Computational notebook: a nanobody against a TusA family sulfurtransferase from Shewanella

The site asks a binder to do two things at once. Nonpolar and aromatic side chains form a surface that wants to be covered, while acidic, basic and amide groups around it penalize a badly placed charge or an unpaired polar group. A good partner has to bury ring and hydrocarbon surface while matching the charges at the edges. The target is a sulfurtransferase TusA family protein from Shewanella, possibly one domain of it. The structures and binding outcomes described here were all computed; none was measured in a laboratory.

Target sequence: MQIFDLKTTRCPEAMIYVRRALSSAISDNFKGDLQLRTIEQSMKRDLPYYLAQLEHSDVKLISAITSPLEESVKERWLEDAEAIEDDLLNIDEQIIFNIKFS

The starting binder was a nanobody, a single antibody domain. Its residues are numbered straight along the chain, not by an antibody scheme.

Starting nanobody sequence: QVQLVESGGGLVQAGDSLRLSCAASGRTLSNRRVAWFRQAPGKEREFVAAIRWSDGSTYYADSVRGRFTISKDNAKNTVNLRMNSLKSEDTAIYYCAASPPFSDSDGRHSFFYDYWGQGTQVTVSS

Co-folded model of the target and the binder:
Amino acid sequence: MQIFDLKTTRCPEAMIYVRRALSSAISDNFKGDLQLRTIEQSMKRDLPYYLAQLEHSDVKLISAITSPLEESVKERWLEDAEAIEDDLLNIDEQIIFNIKFS
Amino acid sequence: QVQLVESGGGLVQAGDSLRLSCAASGRTLSNRRVAWFRQAPGKEREFVAAIRWSDGSTYYADSVRGRFTISKDNAKNTVNLRMNSLKSEDTAIYYCAASPPFSDSDGRHSFFYDYWGQGTQVTVSS
């Protein structure tokens, strides 16, 4: 399983990066499972909508699960300079999308 | 936008060393993965090496492990690939690629990368 963790990236960049990654995976004939992780709540609507508009029967959204964003994950992002405190203000959830390329 | 420019390619003999550089303009590489991929004529593009900028972790394809070294230069905003003990099968166009600021994977798949350079040719003659 491959993980694409957007961390604190927001839209429009988040969906731009995801569209590019999905297009590249299709073009490379990638087969397997991809897990996308995001804190951007608008992607609950936007990613399923984008995947539904694709006319590729080989690419399917399997699940979209909201889960807690653990404090230990936030701390690691801050320690690794992957985020600053303002990026995480009032952020306590993430969405995990599971996508299958068959 | 990030623009990536590779340099340092050329024609060398088997056993020689070569150093490739990848320079970024527009944005820093500081929170990204940066990788080298290569593509020989008639072959699929393959992963060579990657570096996670934040902690300096490196990842190598088995075919180059022990011969190639990826490194970064924070001051110059560049990534380098030192290639030792070059073989004819290393002949390819070498591409530098940068990710969005993300990913806890080893960064081996091309779909993790959204910015790509134009490539630099490396030719190893026997």

In the starting model the third binding loop (CDR3) did the work. The binder's Phe111 lay against the target's Ala21, Ser24, Ala25, Phe30 and Leu34. Its neighbor Phe112 covered the target's Gln2 and Phe4, and binder Pro100 rested on the target's Tyr17. Binder Asp114 formed a salt bridge with the target's Arg20, Ser110 hydrogen-bonded to the target's Asp28, and Asp104 sat near the target's Asp5, a pairing of like charges.

Trial 1 made two changes to the starting binder, Pro100 to Ile and Phe111 to Tyr. Pro100 had touched the target's Tyr17, and Phe111 had filled the largely nonpolar patch from Ala21 to Leu34. The double variant was less likely to bind, by the model, and the starting binder remained the current lead. No reliable placement came out for either new side chain, so their contacts cannot be read. One possible reason is that Tyr brought a polar hydroxyl into a mostly nonpolar patch, but the two changes were not separated.

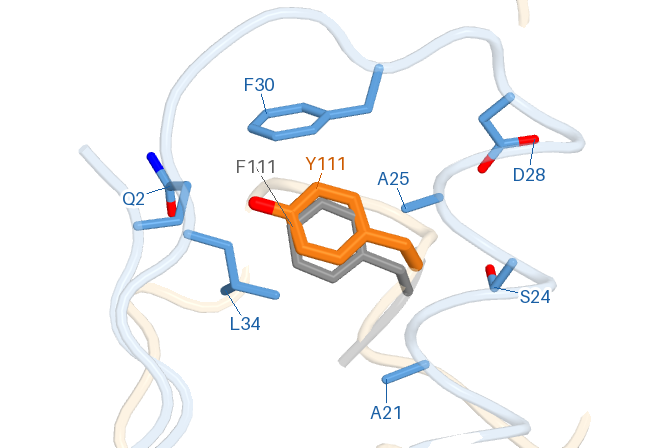
Binder Phe111 to Tyr near the target's Ala21, Ala25, Phe30 and Leu34, with the old side chain in gray, the new one in orange and the target's residues in blue. Dashes in these pictures mark polar contacts in a single prediction; some don't hold up in repeat predictions, and the text doesn't count them.

Trial 2 changed Pro101 to Asp and Phe112 to Tyr. Pro101 had made only slight contact with the target's Leu6, Thr9 and Tyr17, while Phe112 had packed against Gln2 and Phe4. The pair was predicted to bind far better and became the current lead. Tyr112 kept the packing on the target's Gln2 and Phe4 and added hydrogen bonds to the Gln2 side chain and the Ile3 backbone; its own backbone also bonded to Tyr17. Asp101 gained a backbone hydrogen bond to the target's Lys7 but put its acid near the target's Glu82. The likely reason is that Tyr retains an aromatic ring and adds a group able to hydrogen-bond, though the trial did not show how much each change contributed.

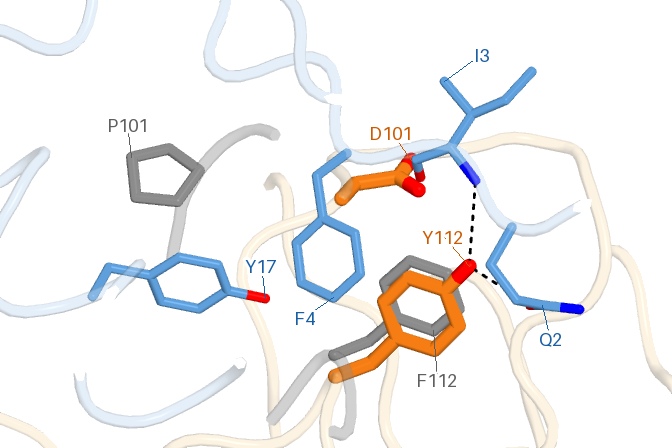
Binder Phe112 to Tyr and Pro101 to Asp, with the target's Gln2, Ile3, Phe4 and Tyr17.

Trial 3 returned Asp101 to Pro and changed Asp114 to Ala. In the current lead, Asp101 had the Lys7 backbone bond and the uneasy closeness to Glu82, and Asp114 packed on the target's Tyr17 and Arg20. Together the changes were predicted to be beneficial, a plain gain, and both were carried forward. The binder shifted on the target. Pro101 made only light contact with Tyr17, while Ala114 packed on Tyr17 and used its backbone to hydrogen-bond to Arg20. Elsewhere, binder Arg45 formed a salt bridge with the target's Asp28, and binder Asp104 formed one with Lys7, while Phe111 gave up some contacts. These new charge pairs may explain the gain, but it cannot be assigned to either change alone.

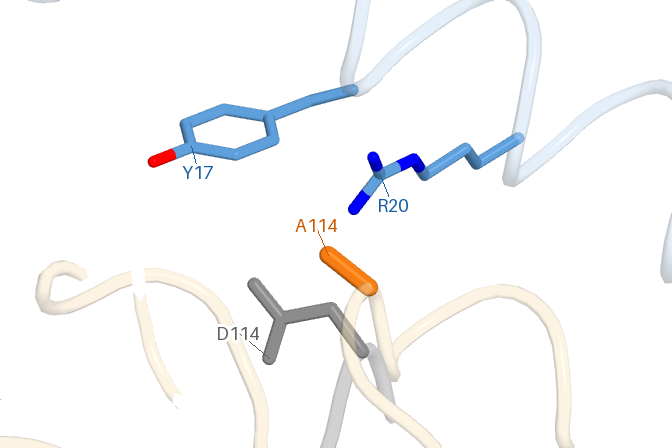
Binder Asp114 to Ala beside the target's Tyr17 and Arg20.

Trial 4 changed Tyr112 to Asp. The Tyr had hydrogen-bonded to the target's Gln2 and to the backbone of Ile3, and had packed on Ile3 and Phe4. The variant was expected to be a much weaker binder, so Tyr112 stayed. The model did not settle on a placement for Asp112. Asp has no aromatic ring to cover Ile3 and Phe4, which probably accounts for much of the loss.

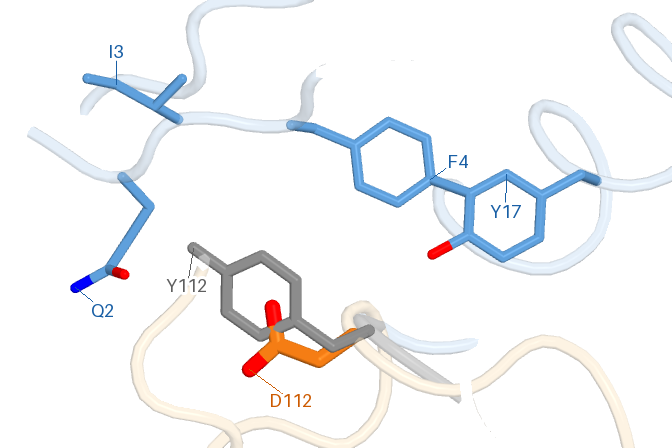
Binder Tyr112 to Asp, with the target's Gln2, Ile3, Phe4 and Tyr17.

Trial 5 changed Pro100 to Thr. The Pro had packed on the target's Tyr17. By the model, the new binder was more likely to bind, a plain improvement, and it became the current lead. Thr100 packed on both Phe4 and Tyr17. That wider contact with two aromatic residues is a plausible reason for the gain.

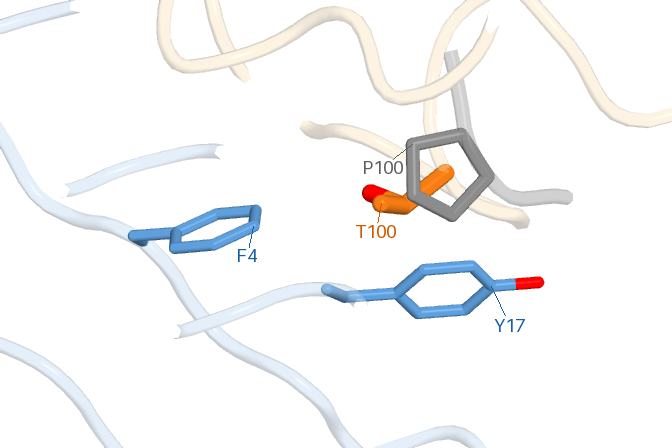
Binder Pro100 to Thr between the target's Phe4 and Tyr17.

Trial 6 combined Asp104 to Tyr with Phe111 to Ile. Asp104 had a salt bridge with the target's Lys7, despite lying near the acids Asp5 and Glu82; Phe111 packed on Gln2, Ala21, Ala25, Phe30 and Leu34. The pair was predicted to be strongly deleterious and was dropped. Tyr104 now packed on the target's Phe4, but Ile111 reached only Gln2, Ala21 and Ala25. Ile lacks the aromatic ring of Phe, which may be why Phe30 and Leu34 were left uncovered, though the loss of the Asp104 salt bridge came in the same trial.

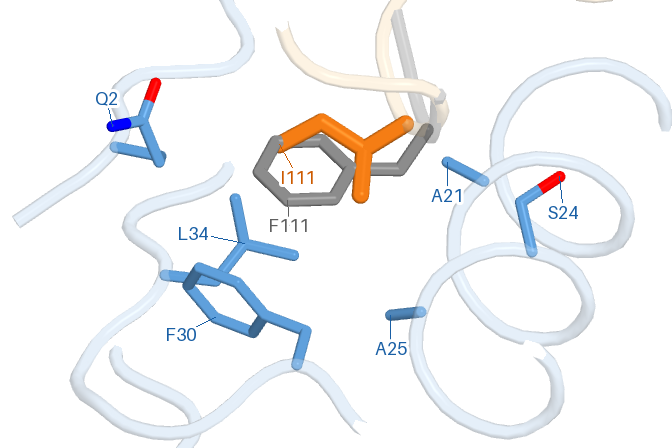
Binder Phe111 to Ile, with the target's Gln2, Ala21, Ala25, Phe30 and Leu34.

Trial 7 changed Phe111 to Trp, at the same patch of Gln2, Ala21, Ala25, Phe30 and Leu34. It was predicted to bind far worse, and Phe111 was kept. No dependable placement emerged for the Trp. Its larger side chain may not fit where Phe does, but without readable contacts that remains a guess.

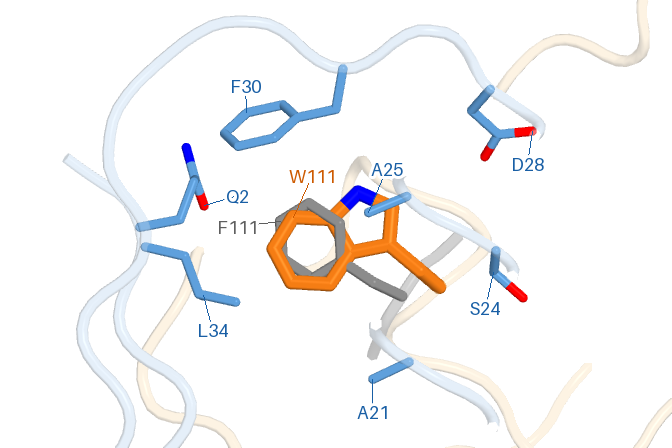
Binder Phe111 to Trp, with the target's Gln2, Ala21, Ala25, Phe30 and Leu34.

Trial 8 changed Asp104 to Tyr alone, replacing the residue that paired with the target's Lys7 and sat near Asp5 and Glu82. The result was expected to be a weaker binder, by a plain margin, and the current lead did not change. Tyr104 held no lasting contact with the target, although binder Phe102 gained packing on Lys7. Losing the negative charge that paired with Lys7 is the likely cost.

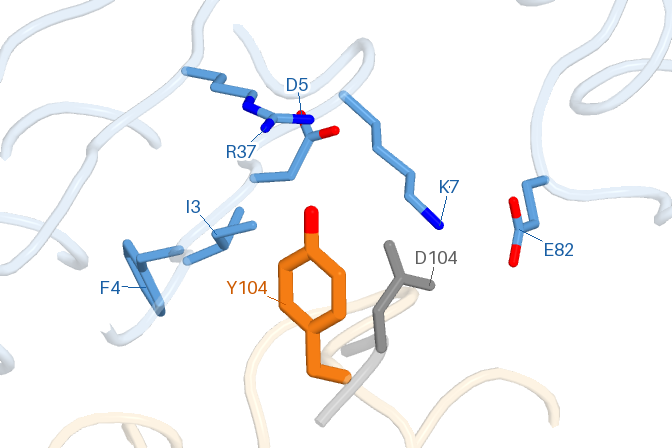
Binder Asp104 to Tyr near the target's Asp5, Lys7 and Glu82.

Trial 9 changed Thr100 to Ala. The Thr had packed on the target's Phe4 and Tyr17. The change was predicted to be deleterious, plainly but not drastically, and Thr100 was retained. Ala100 still packed on Tyr17 but no longer on Phe4, and the backbone hydrogen bond from binder Phe102 to Lys7 disappeared. The smaller side chain probably covers too little of the aromatic surface.

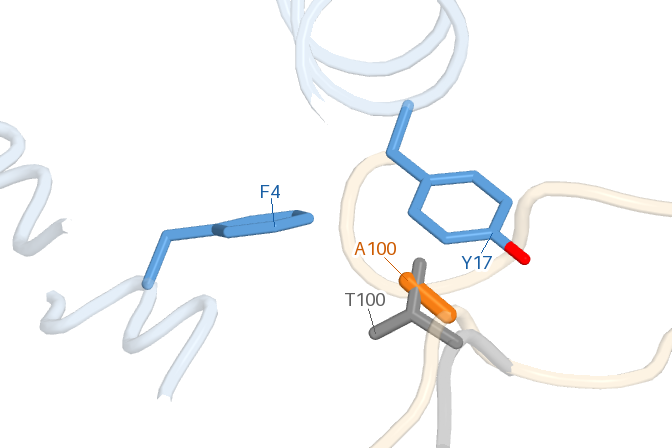
Binder Thr100 to Ala beside the target's Phe4 and Tyr17.

Trial 10 changed Pro101 to Val and Phe102 to Leu. Pro101 had packed on the target's Tyr17; Phe102 had packed on Glu82 and made the backbone hydrogen bond to Lys7. By the model, this pair was much less likely to bind, and neither change was kept. Val101 only grazed Asp5, and Leu102 packed on Asp5 and Leu6 instead of keeping the old contacts. Binder Arg45 also lost its packing on Asp28. The lost contacts fit the poor result, but the two changes cannot be told apart.

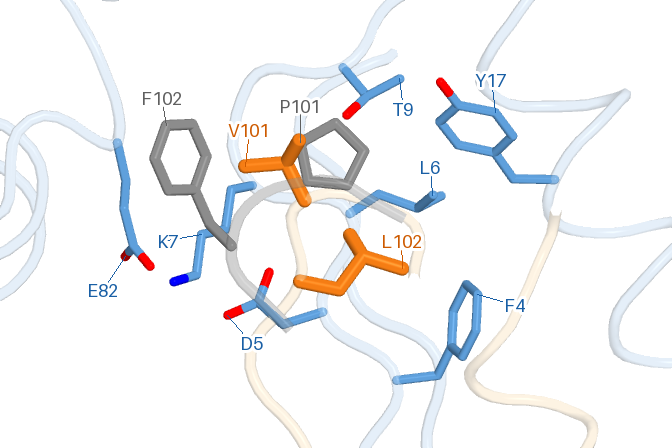
Binder Phe102 to Leu and Pro101 to Val, with the target's Asp5, Leu6, Lys7, Tyr17 and Glu82.

Trial 11 changed Pro101 to Phe and Ala114 to Asp. Pro101 had packed on the target's Tyr17, and Ala114 had packed there too while its backbone bonded to Arg20. The variant was predicted to bind far worse, and the current lead stood. Phe101 touched more of the target than Pro had, packing on Phe4, Asp5, Leu6 and Tyr17 and sharing a backbone-to-backbone hydrogen bond with Asp5. Asp114, however, held no steady contact, and the whole binder sat differently. The wider contact at 101 evidently did not make up for the rest of the rearrangement, whose cause the contacts do not settle.

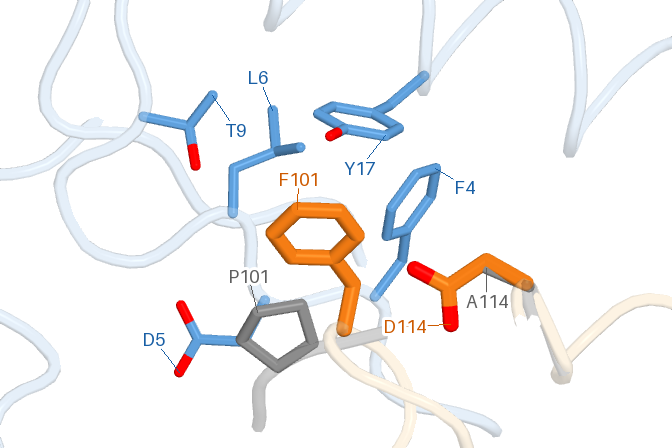
Binder Pro101 to Phe and Ala114 to Asp, with the old binder laid onto the new pose and the target's Phe4, Asp5, Leu6 and Tyr17 drawn.

Trial 12 paired Phe102 to Val with Tyr112 to Asn. Phe102 had touched Glu82 and bonded through its backbone to Lys7; Tyr112 had bonded to Gln2 and the Ile3 backbone and packed on Ile3 and Phe4. The outcome was predicted to be strongly deleterious, so both original residues remained. Neither replacement could be placed with confidence. Asn can hydrogen-bond but has no ring, which may matter at 112, though the change at 102 confounds the comparison.

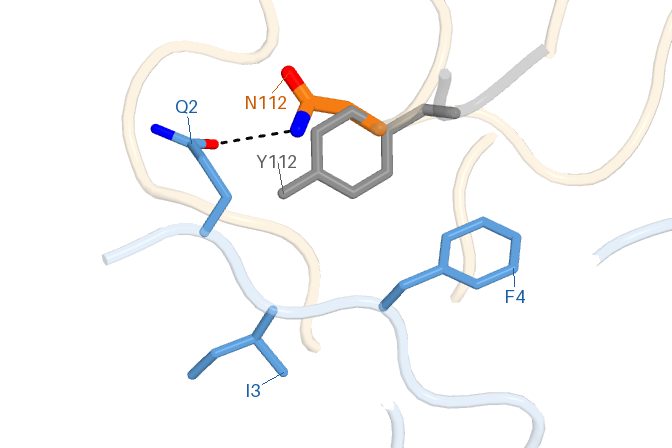
Binder Tyr112 to Asn, with the target's Gln2, Ile3 and Phe4.

Trial 13 changed Phe111 to Met and Ala114 to Trp. Phe111 had covered Gln2, Ala21, Ala25, Phe30 and Leu34; Ala114 had packed on Tyr17 and bonded through its backbone to Arg20. The pair was expected to be a far weaker binder and was set aside. Met111 kept Ala21, Phe30 and Leu34 but lost Gln2 and Ala25. Trp114 kept the backbone bond and packed on both Tyr17 and Arg20, yet nearby binder residues lost contacts: Thr100 with Phe4, Pro101 with Tyr17, and Phe102 with Glu82. The bulk of Trp may have disturbed its neighbors, but the change at 111 may also have contributed.

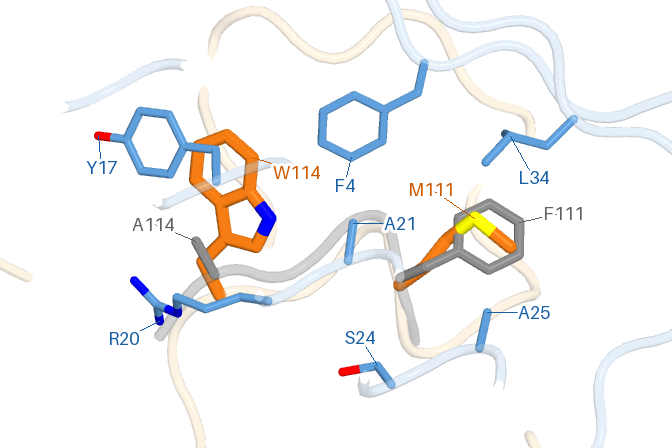
Binder Phe111 to Met and Ala114 to Trp, with the target's Tyr17, Arg20, Ala21, Ala25 and Leu34.

Trial 14 changed Arg32, in the first binding loop, to Phe and Thr100 to Glu. Arg32 had only brushed the target's Tyr17, while Thr100 packed on Phe4 and Tyr17. The double variant was predicted to bind worse, by a plain margin, and the current lead was unchanged. Phe32 found no steady contact, Glu100 made only a passing one with Thr9, and the binder shifted. Phe102 gained packing on Phe4 and a backbone-to-backbone bond with Asp5, but the hydrogen bond from binder Glu44 to the target's Asn29 was lost. A charged side chain may suit the aromatic surface at 100 poorly, though Arg32 changed as well.

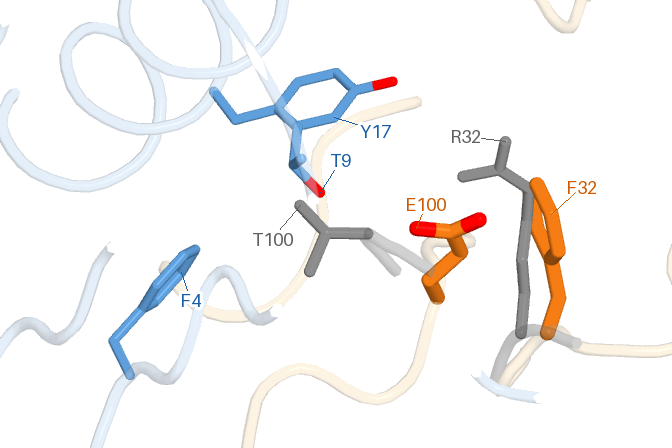
Binder Thr100 to Glu and Arg32 to Phe, with the target's Phe4, Thr9 and Tyr17.

Trial 15 changed Thr100 to Asp and His109 to Glu. Thr100 had packed on Phe4 and Tyr17, His109 on Gln2 and Phe30. This variant was much less likely to bind, by the model, and was not carried forward. Asp100 kept Tyr17 and gained a salt bridge with the target's Arg20, while Glu109 touched the same two residues as His109. The binder had shifted, however, losing the Glu44 bond to Asn29 and the Arg45 salt bridge with Asp28. Those losses may outweigh the new salt bridge, but the contacts do not say which change caused them.

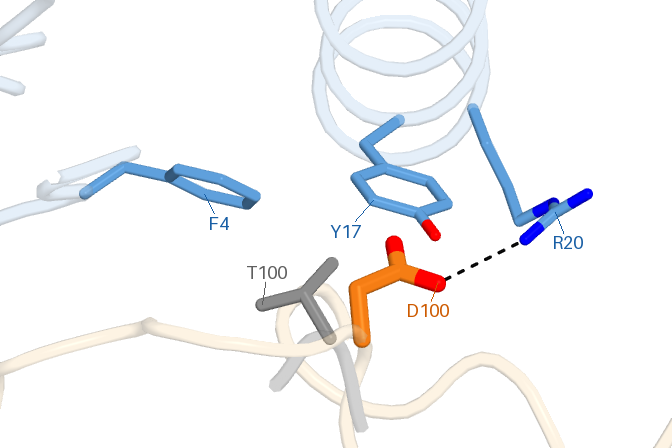
Binder Thr100 to Asp, with the target's Phe4, Tyr17 and Arg20.

Trial 16 changed Tyr112 to Arg, replacing the residue that bonded to Gln2 and the Ile3 backbone and packed on Ile3 and Phe4. It was predicted to be strongly deleterious, and Tyr112 stayed in place. The model gave no trustworthy position for Arg112. Arg can hydrogen-bond, but it lacks the aromatic ring, a likely reason for the loss.

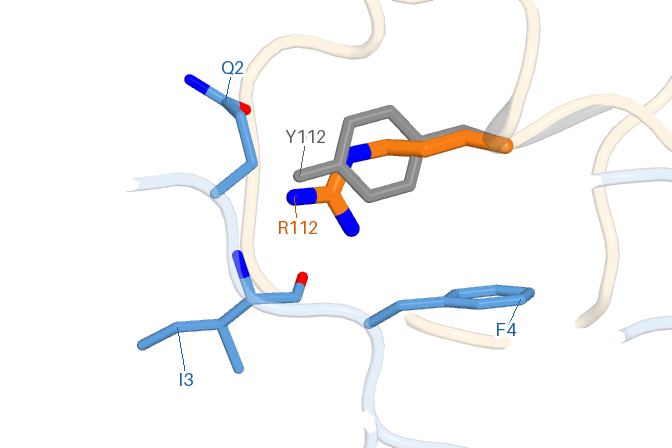
Binder Tyr112 to Arg, with the variant laid onto the earlier design's pose and the target's Gln2, Ile3 and Phe4 drawn.

The best design was therefore the one reached in trial 5. It differs from the starting nanobody by Pro100 to Thr, Phe112 to Tyr and Asp114 to Ala, and is predicted to bind far better than the start.

Final nanobody sequence: QVQLVESGGGLVQAGDSLRLSCAASGRTLSNRRVAWFRQAPGKEREFVAAIRWSDGSTYYADSVRGRFTISKDNAKNTVNLRMNSLKSEDTAIYYCAASTPFSDSDGRHSFYYAYWGQGTQVTVSS

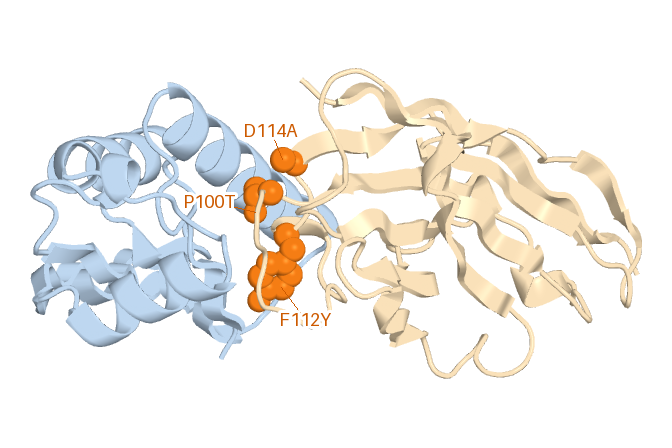
The whole final complex, with the target in pale blue, the binder in pale orange and the side chains that differ from the start as orange spheres.

What the predictions favor at this target is a fitted aromatic core with matched charges around it. Position 112 wants Tyr: its ring covers Ile3 and Phe4 while it hydrogen-bonds to Gln2 and the Ile3 backbone. Asp and Arg each failed there alone, and Asn failed alongside another change. Position 111 favors Phe against Ala21, Ala25, Phe30 and Leu34. Trp was much worse alone; Tyr, Ile and Met also lost, but always with a second change.

Position 100 suits a small side chain that reaches both Phe4 and Tyr17. Thr did better than Pro or Ala, while the acids Asp and Glu lost in paired trials, so their own effect is less certain. Position 104 favors Asp, which pairs with Lys7 even with acids nearby; Tyr there was worse by itself. The evidence for Pro101, Phe102 and Ala114 is softer, because every trial at those positions changed something else too, but the predictions favor keeping them. Binder Glu44 and Arg45, which meet Asn29 and Asp28, were never changed, so they are best preserved rather than considered proven.

The things to avoid are losing the ring at 112, oversizing 111, and giving up the Lys7 charge pair. Nor should new contacts be counted as gains by themselves: Phe101 and Asp100 both added some, in variants predicted to bind far worse.